Mutating a minibinder against a 4VR domain-containing protein

The target is a 4-vinyl reductase (4VR) domain-containing protein from Gammaproteobacteria.

Target sequence: MPKKASDIFNETNYVFGSKGDFKDAFPEIQEMSINVTELESLIWMKEQAAHYLTVDYPGGEYIDCTNPSCDGGGFSMGNILRGAVNGKEEEIEKSITCQGAETSGRRCMHAFKVNGSIKYRA

Starting binder sequence: GVGFRSTYTVEVVKETLEDAIDEGWDELYELAGLDPPEDYYDAYKYNFTIEFVRDKDDPYKYTFTLTIIN

All structures and outcomes here come from computation, not from experiment.

The first variant, W25Y with I69E, has a higher estimated affinity than the starting design. On binder helix 1, Tyr25 keeps the tryptophan's hydrogen bond to target Thr97 and trades packing against Gln99 for a hydrogen bond to the Cys98 backbone. On strand 3, Glu69 still touches target Asn79 and adds a salt bridge to Arg82, despite lying near the negative Glu61. Either new polar contact could explain the gain, and both mutations enter the running best.

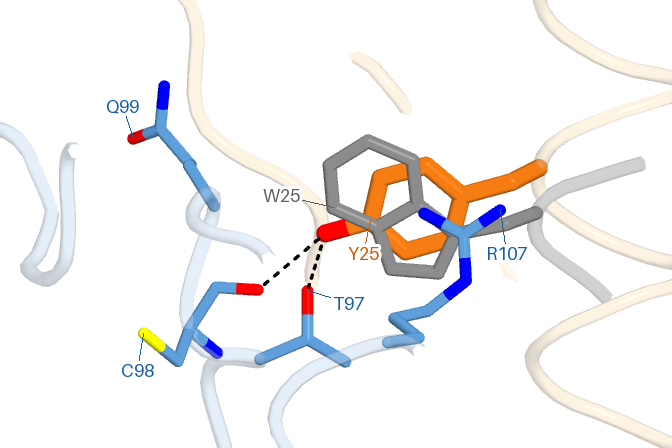
W25Y beside target Thr97, Cys98, Gln99 and Arg107, with the old side chain gray, the new one orange and target residues blue. Throughout, dashed lines are the polar contacts of just the one model drawn; the text goes by what most predictions agree on, which may be fewer bonds.

For this binder, Y44R is predicted to hinder binding. The loop tyrosine rests against target Ile8, Gly72 and Gln99 and hydrogen bonds to the Gly72 backbone, while arginine only grazes Ile8, Phe9 and Gln99. A flexible, charged chain probably fills this spot less well than a ring, and Tyr44 stays.

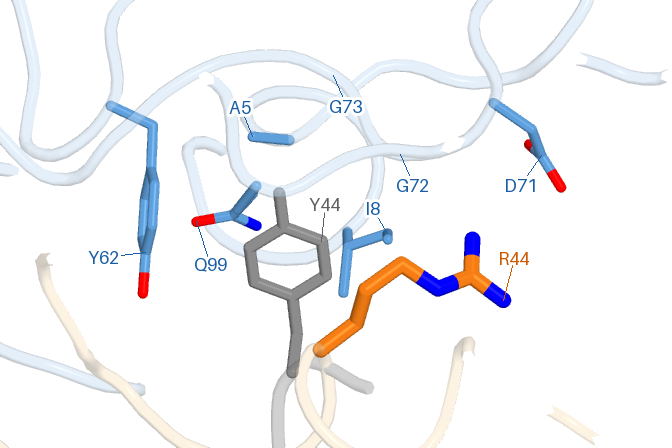
Y44R among target Ile8, Tyr62, Gly72 and Gln99.

If the binder acquires V2F, the complex is expected to be about as stable as before. Both side chains lean on target Arg82 from a loop, so the larger ring finds no new partner. Val2 is kept.

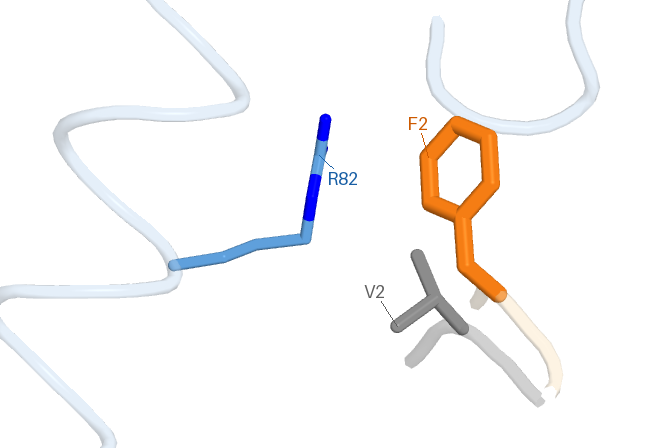
V2F next to target Arg82.

With E51R and E69S in place, the target is predicted to be engaged far worse than by the running best. Binder Glu51, on strand 2, pairs with target Lys94, as Glu69 does with target Arg82. The variant cannot be placed reliably, but removing both acids and putting a positive charge by the lysine is a plausible cause.

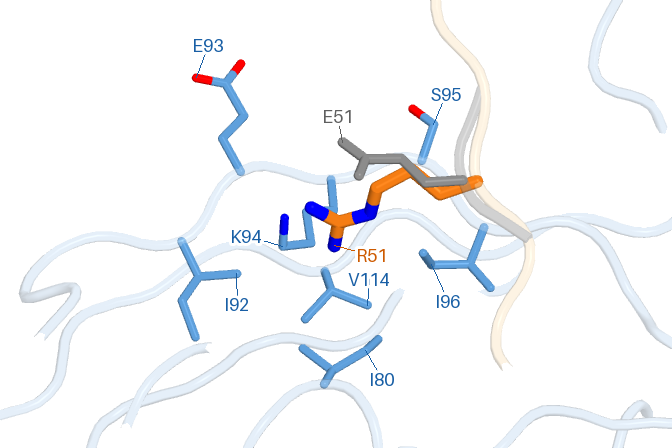
E51R laid onto the earlier pose, near target Lys94 and Ile96.

With R5V, D22E, D26E and Y46W, predicted binding goes down sharply. Val5, on strand 1, cannot make the arginine's hydrogen bonds to target Asn79. On helix 1, Glu22 touches target Met109 where aspartate formed a salt bridge with Arg107. Binder positions 26 and 46 lose only glancing contacts, which points toward the first two mutations without isolating either.

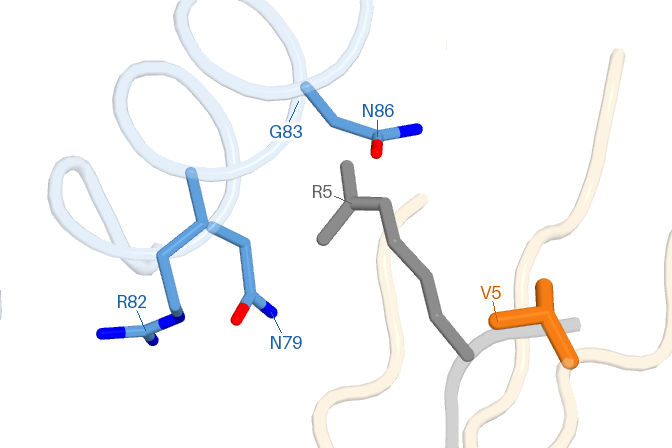
R5V near target Asn79 and Arg82.

The F52S variant's affinity is estimated to be far lower than that of the running best. Serine preserves strand 2's backbone pairing with target Ser95 and even adds a hydrogen bond to Thr97, but the ring's packing against Leu42 and Ser95 is gone. The added polar contact apparently cannot replace that buried surface.

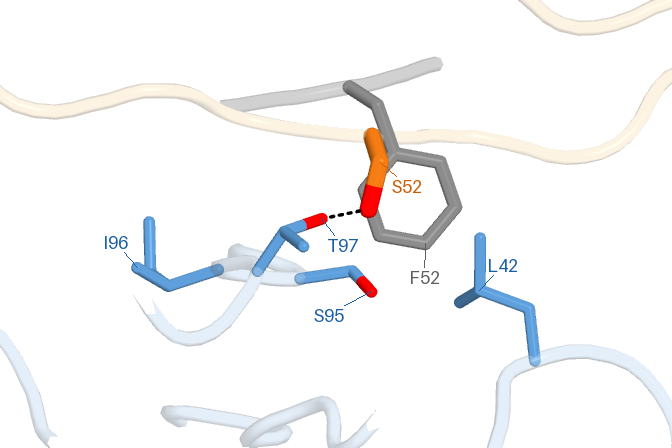
F52S with target Leu42, Ser95, Ile96 and Thr97.

Together, R5E, L17I, E18R and E51R are predicted to hinder binding severely. The original binder residues contact target Asn79, Leu42, Met109 and Lys94, respectively. No trustworthy pose emerges to show the new contacts, though three charge reversals at once may well disturb the electrostatic match.

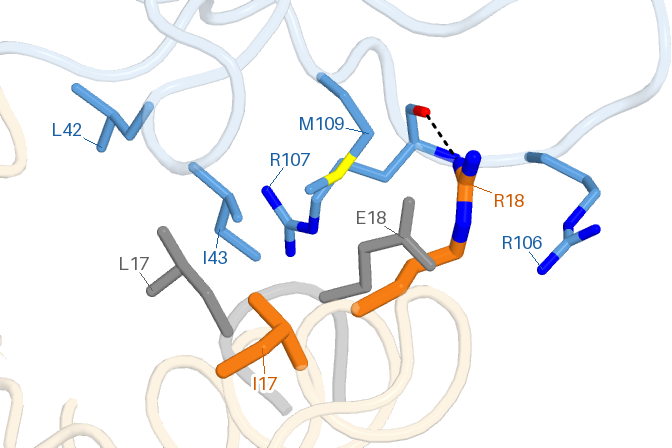
E18R and L17I near target Leu42, Arg107 and Met109.

Should the binder acquire E51I, the modelled complex is less stable. Isoleucine touches target Ile80 and Lys94 but gives up the glutamate's salt bridge to Lys94 and its contact with Ile96. This single mutation suggests that the charge pair is worth more here than a hydrophobic side chain.

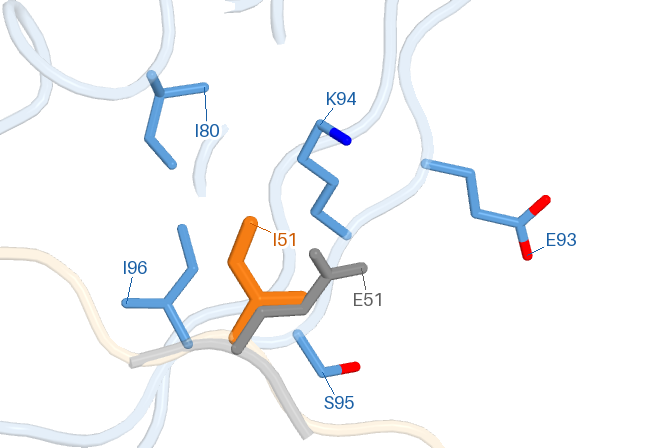
E51I beside target Ile80, Lys94 and Ile96.

With D22G and Y41N, the binder is expected to engage the target worse than the running best does. Gly22 loses the salt bridge to target Arg107 and may loosen helix 1. In the loop, Asn41 merely brushes target Ile8, whereas tyrosine hydrogen bonded to Glu11. Either change could be responsible.

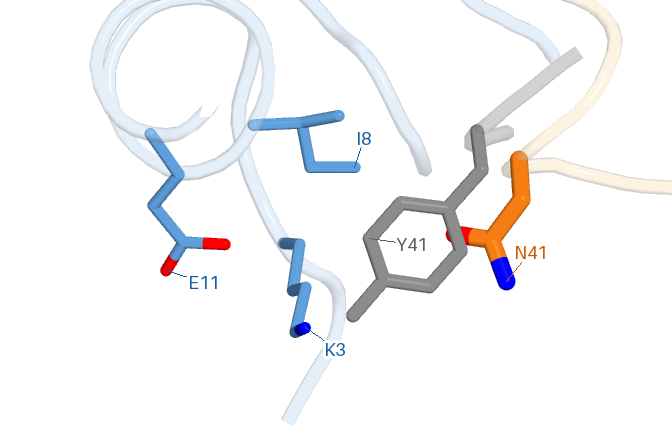
Y41N near target Lys3, Ile8 and Glu11.

Computed binding with E18K, Y25K, Y44K and F48W drops steeply. The mutations replace binder side chains that meet target Met109, Thr97, Ile8 and Gln99, and the new arrangement is too uncertain to read. Adding three lysines, one at a position facing target Arg107, may bring too much positive charge.

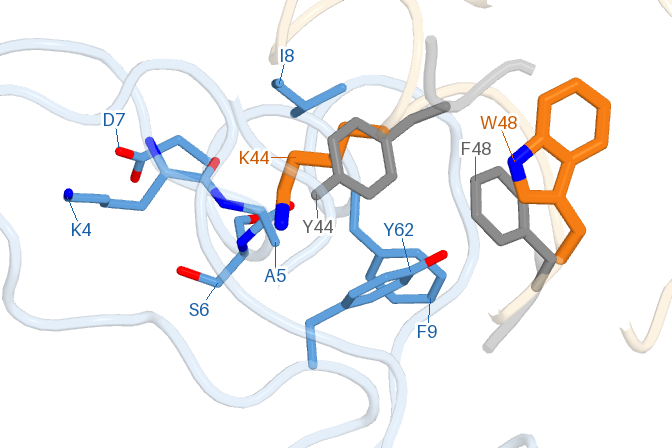
Y44K and F48W laid onto the earlier pose, near target Ile8, Phe9 and Tyr62.

The variant with R5K and E69K has a much lower estimated affinity than the running best. Lys5 keeps the arginine's charge but not its hydrogen bonds to target Asn79, hinting that the branched guanidinium group matters. Lys69 still touches target Asn79 but cannot form the salt bridge with Arg82, and the binder shifts position.

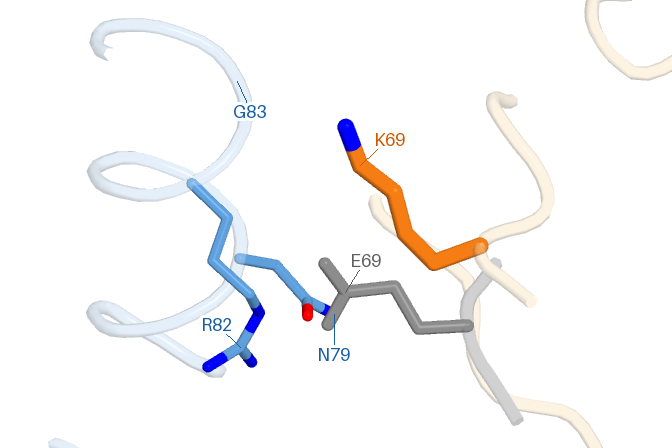
E69K beside target Asn79, Arg82 and Gly83.

For this binder, I50V is predicted to help binding. This strand 2 residue bonds to target Thr97 through its backbone, and valine, one carbon smaller, does so just as isoleucine did. The contacts do not explain the gain. Val50 joins the running best.

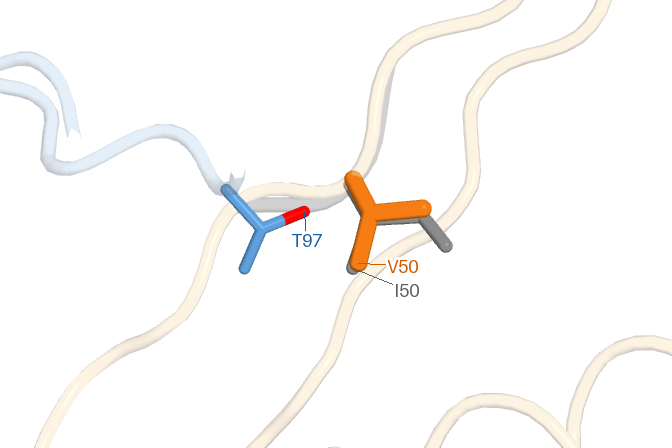
I50V next to target Thr97.

Assuming the binder acquires T49I and I68V, the complex is expected to be more stable. On strand 2, Ile49 gives up the threonine's hydrogen bond to target Asn79, still packs against Ser76 and Asn79, and reaches Ile80 and Ile96. That hydrophobic contact is a likely contributor, although binder position 68, which has no lasting target contact either way, could act through the fold. Both mutations are carried forward.

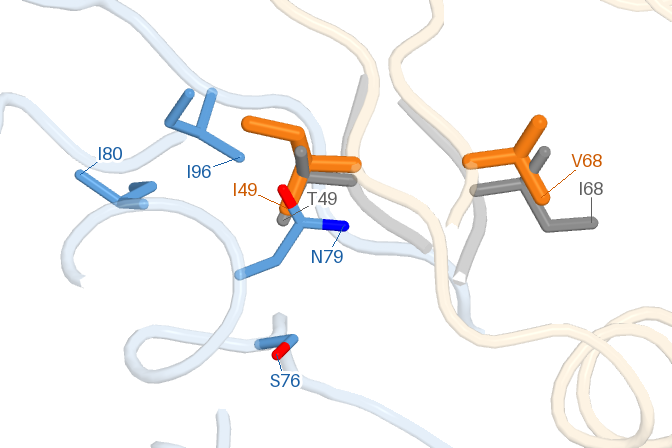
T49I and I68V, with target Ser76, Asn79, Ile80 and Ile96.

With T7V and F48W in place, modelled engagement is far worse than for the running best. Binder position 7, on strand 1, makes no steady target contact before or after. Trp48, on strand 2, lies against target Gln99 as phenylalanine did and adds a hydrogen bond through its backbone. Nothing in these contacts accounts for the drop.

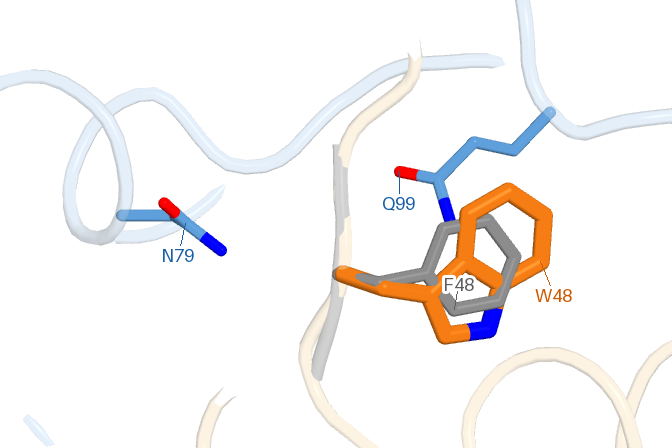
F48W near target Asn79 and Gln99.

With R5M, Y40F, Y44E and I49A, predicted binding falls a long way. Met5 loses the hydrogen bonds to target Asn79, and Phe40 leaves target Ala101 to graze Gly105. Glu44 abandons the tyrosine's patch around target Ile8 and Tyr62, while Ala49 retains only target Ile96. The pose shifts, probably because several anchors weaken together.

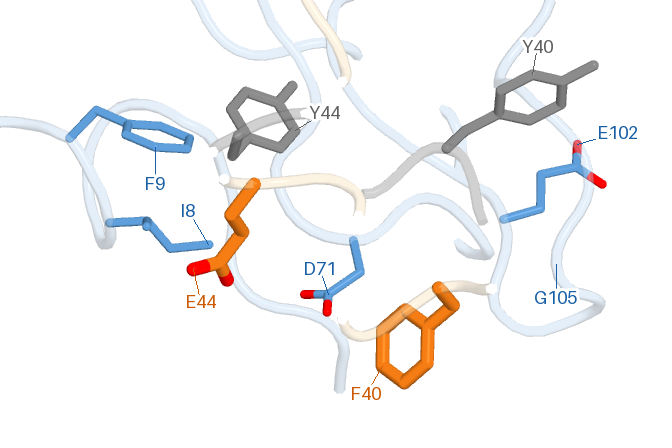
Y44E and Y40F with the old binder laid onto the new pose, near target Ile8, Phe9 and Gly105.

The variant combining F4M, Y25K, D39F and F48W has a higher estimated affinity than the running best. In the binder loop, Phe39 packs against target Ala101, Arg106 and Arg107, where aspartate had no steady partner. Lys25 keeps a hydrogen bond to target Thr97 and bonds to the Cys98 backbone, despite the nearby charge of Arg107. Trp48 touches target Phe9 as well as Gln99, and Met4 stays out of contact.

The pose also shifts: binder Asp26 gains a salt bridge to target Arg107, Glu38 reaches target Gln99, and Tyr44 leaves target Ala5 and Tyr62. Y25K and F48W both appeared in poorer variants, so their value may depend on this setting. All four mutations are carried forward, with none individually credited.

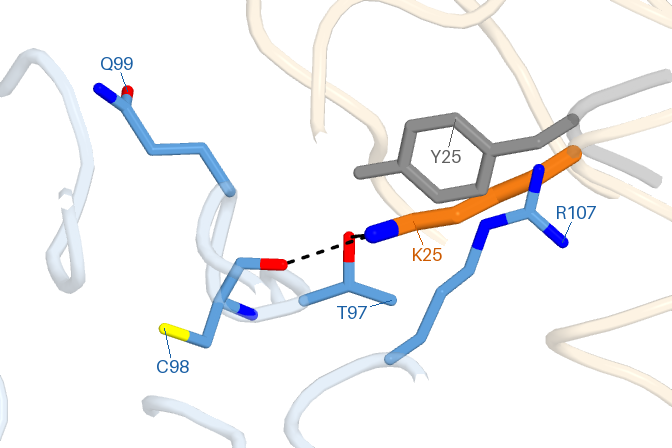
Y25K beside target Thr97, Cys98, Gln99 and Arg107.

The combination of D22P, E38D, F39Y and E51S is predicted to hinder binding greatly. It alters three binder residues around target Arg107 and removes the acid paired with target Lys94. There is no dependable pose to inspect, but proline, lacking a backbone NH, could also disrupt helix 1.

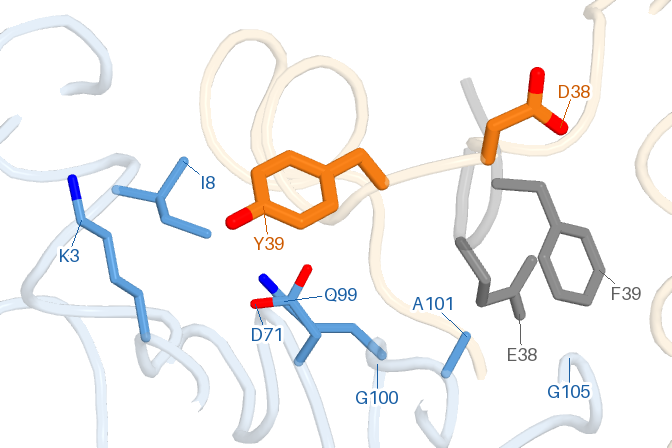
F39Y and E38D laid onto the earlier pose, near target Gln99, Gly100 and Ala101.

If the binder takes on I21R, F39L, Y46F and F52L, the computed complex is far less stable and its geometry uncertain. Arg21 puts a charge where isoleucine packed against target Thr97 and Met109, and the leucines replace two rings that lie on the target. Binder Tyr46 only skimmed target Asn13, so lost packing at the other three sites seems the likelier cause.

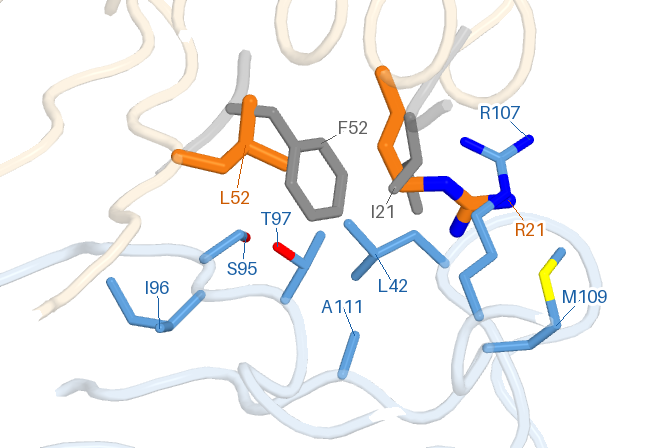
F52L and I21R among target Leu42, Thr97, Met109 and Ala111.

With D22T in place, the target is predicted to be engaged about as well as by the running best. Thr22 keeps a backbone hydrogen bond to target Arg107 but loses the salt bridge. That bridge may be dispensable because binder Asp26 and Glu38 now pair with the same arginine. The running best keeps Asp22.

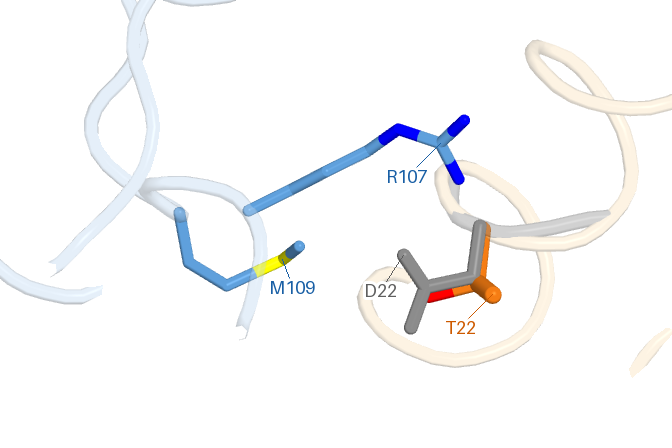
D22T near target Arg107 and Met109.

The best design overall carries F4M, W25K (by way of tyrosine), D39F, F48W, T49I, I50V, I68V and I69E. It is predicted to bind far better than the starting design, with a confidently modelled interface.

Final binder sequence: GVGMRSTYTVEVVKETLEDAIDEGKDELYELAGLDPPEFYYDAYKYNWIVEFVRDKDDPYKYTFTLTVEN

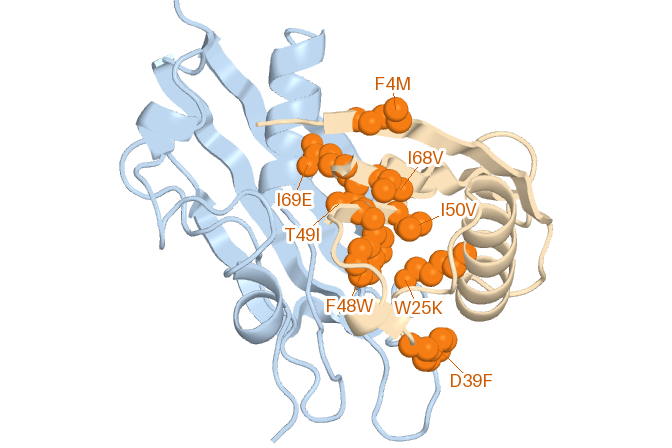
The final complex, with the target pale blue, the binder pale orange and side chains that differ from the start as orange spheres.

Against this target, the predictions favor a binder whose strand 2 pairs backbone to backbone with target Ser95 and Thr97. Along that strand they prefer valine to isoleucine at 50, an acid at 51 for target Lys94, and an aromatic ring at 52 for target Leu42, each supported by a single mutation. Combined mutations suggest a hydrophobic residue at 49, arginine at 5 for target Asn79, and an acid at 69 for target Arg82. They also point to a nonpolar residue at 21, a hydrogen bond donor at 25 for target Thr97, and Phe39 with nearby acids around target Arg107.

The predictions disfavor variants with positive charge at binder positions 51 or 69, a small polar residue at 52, or glycine or proline at 22 in the helix. Charged replacements for binder Tyr44 fare poorly in the pose where its ring lies on the target, and tryptophan at 48 is supported only alongside the mutations it was adopted with.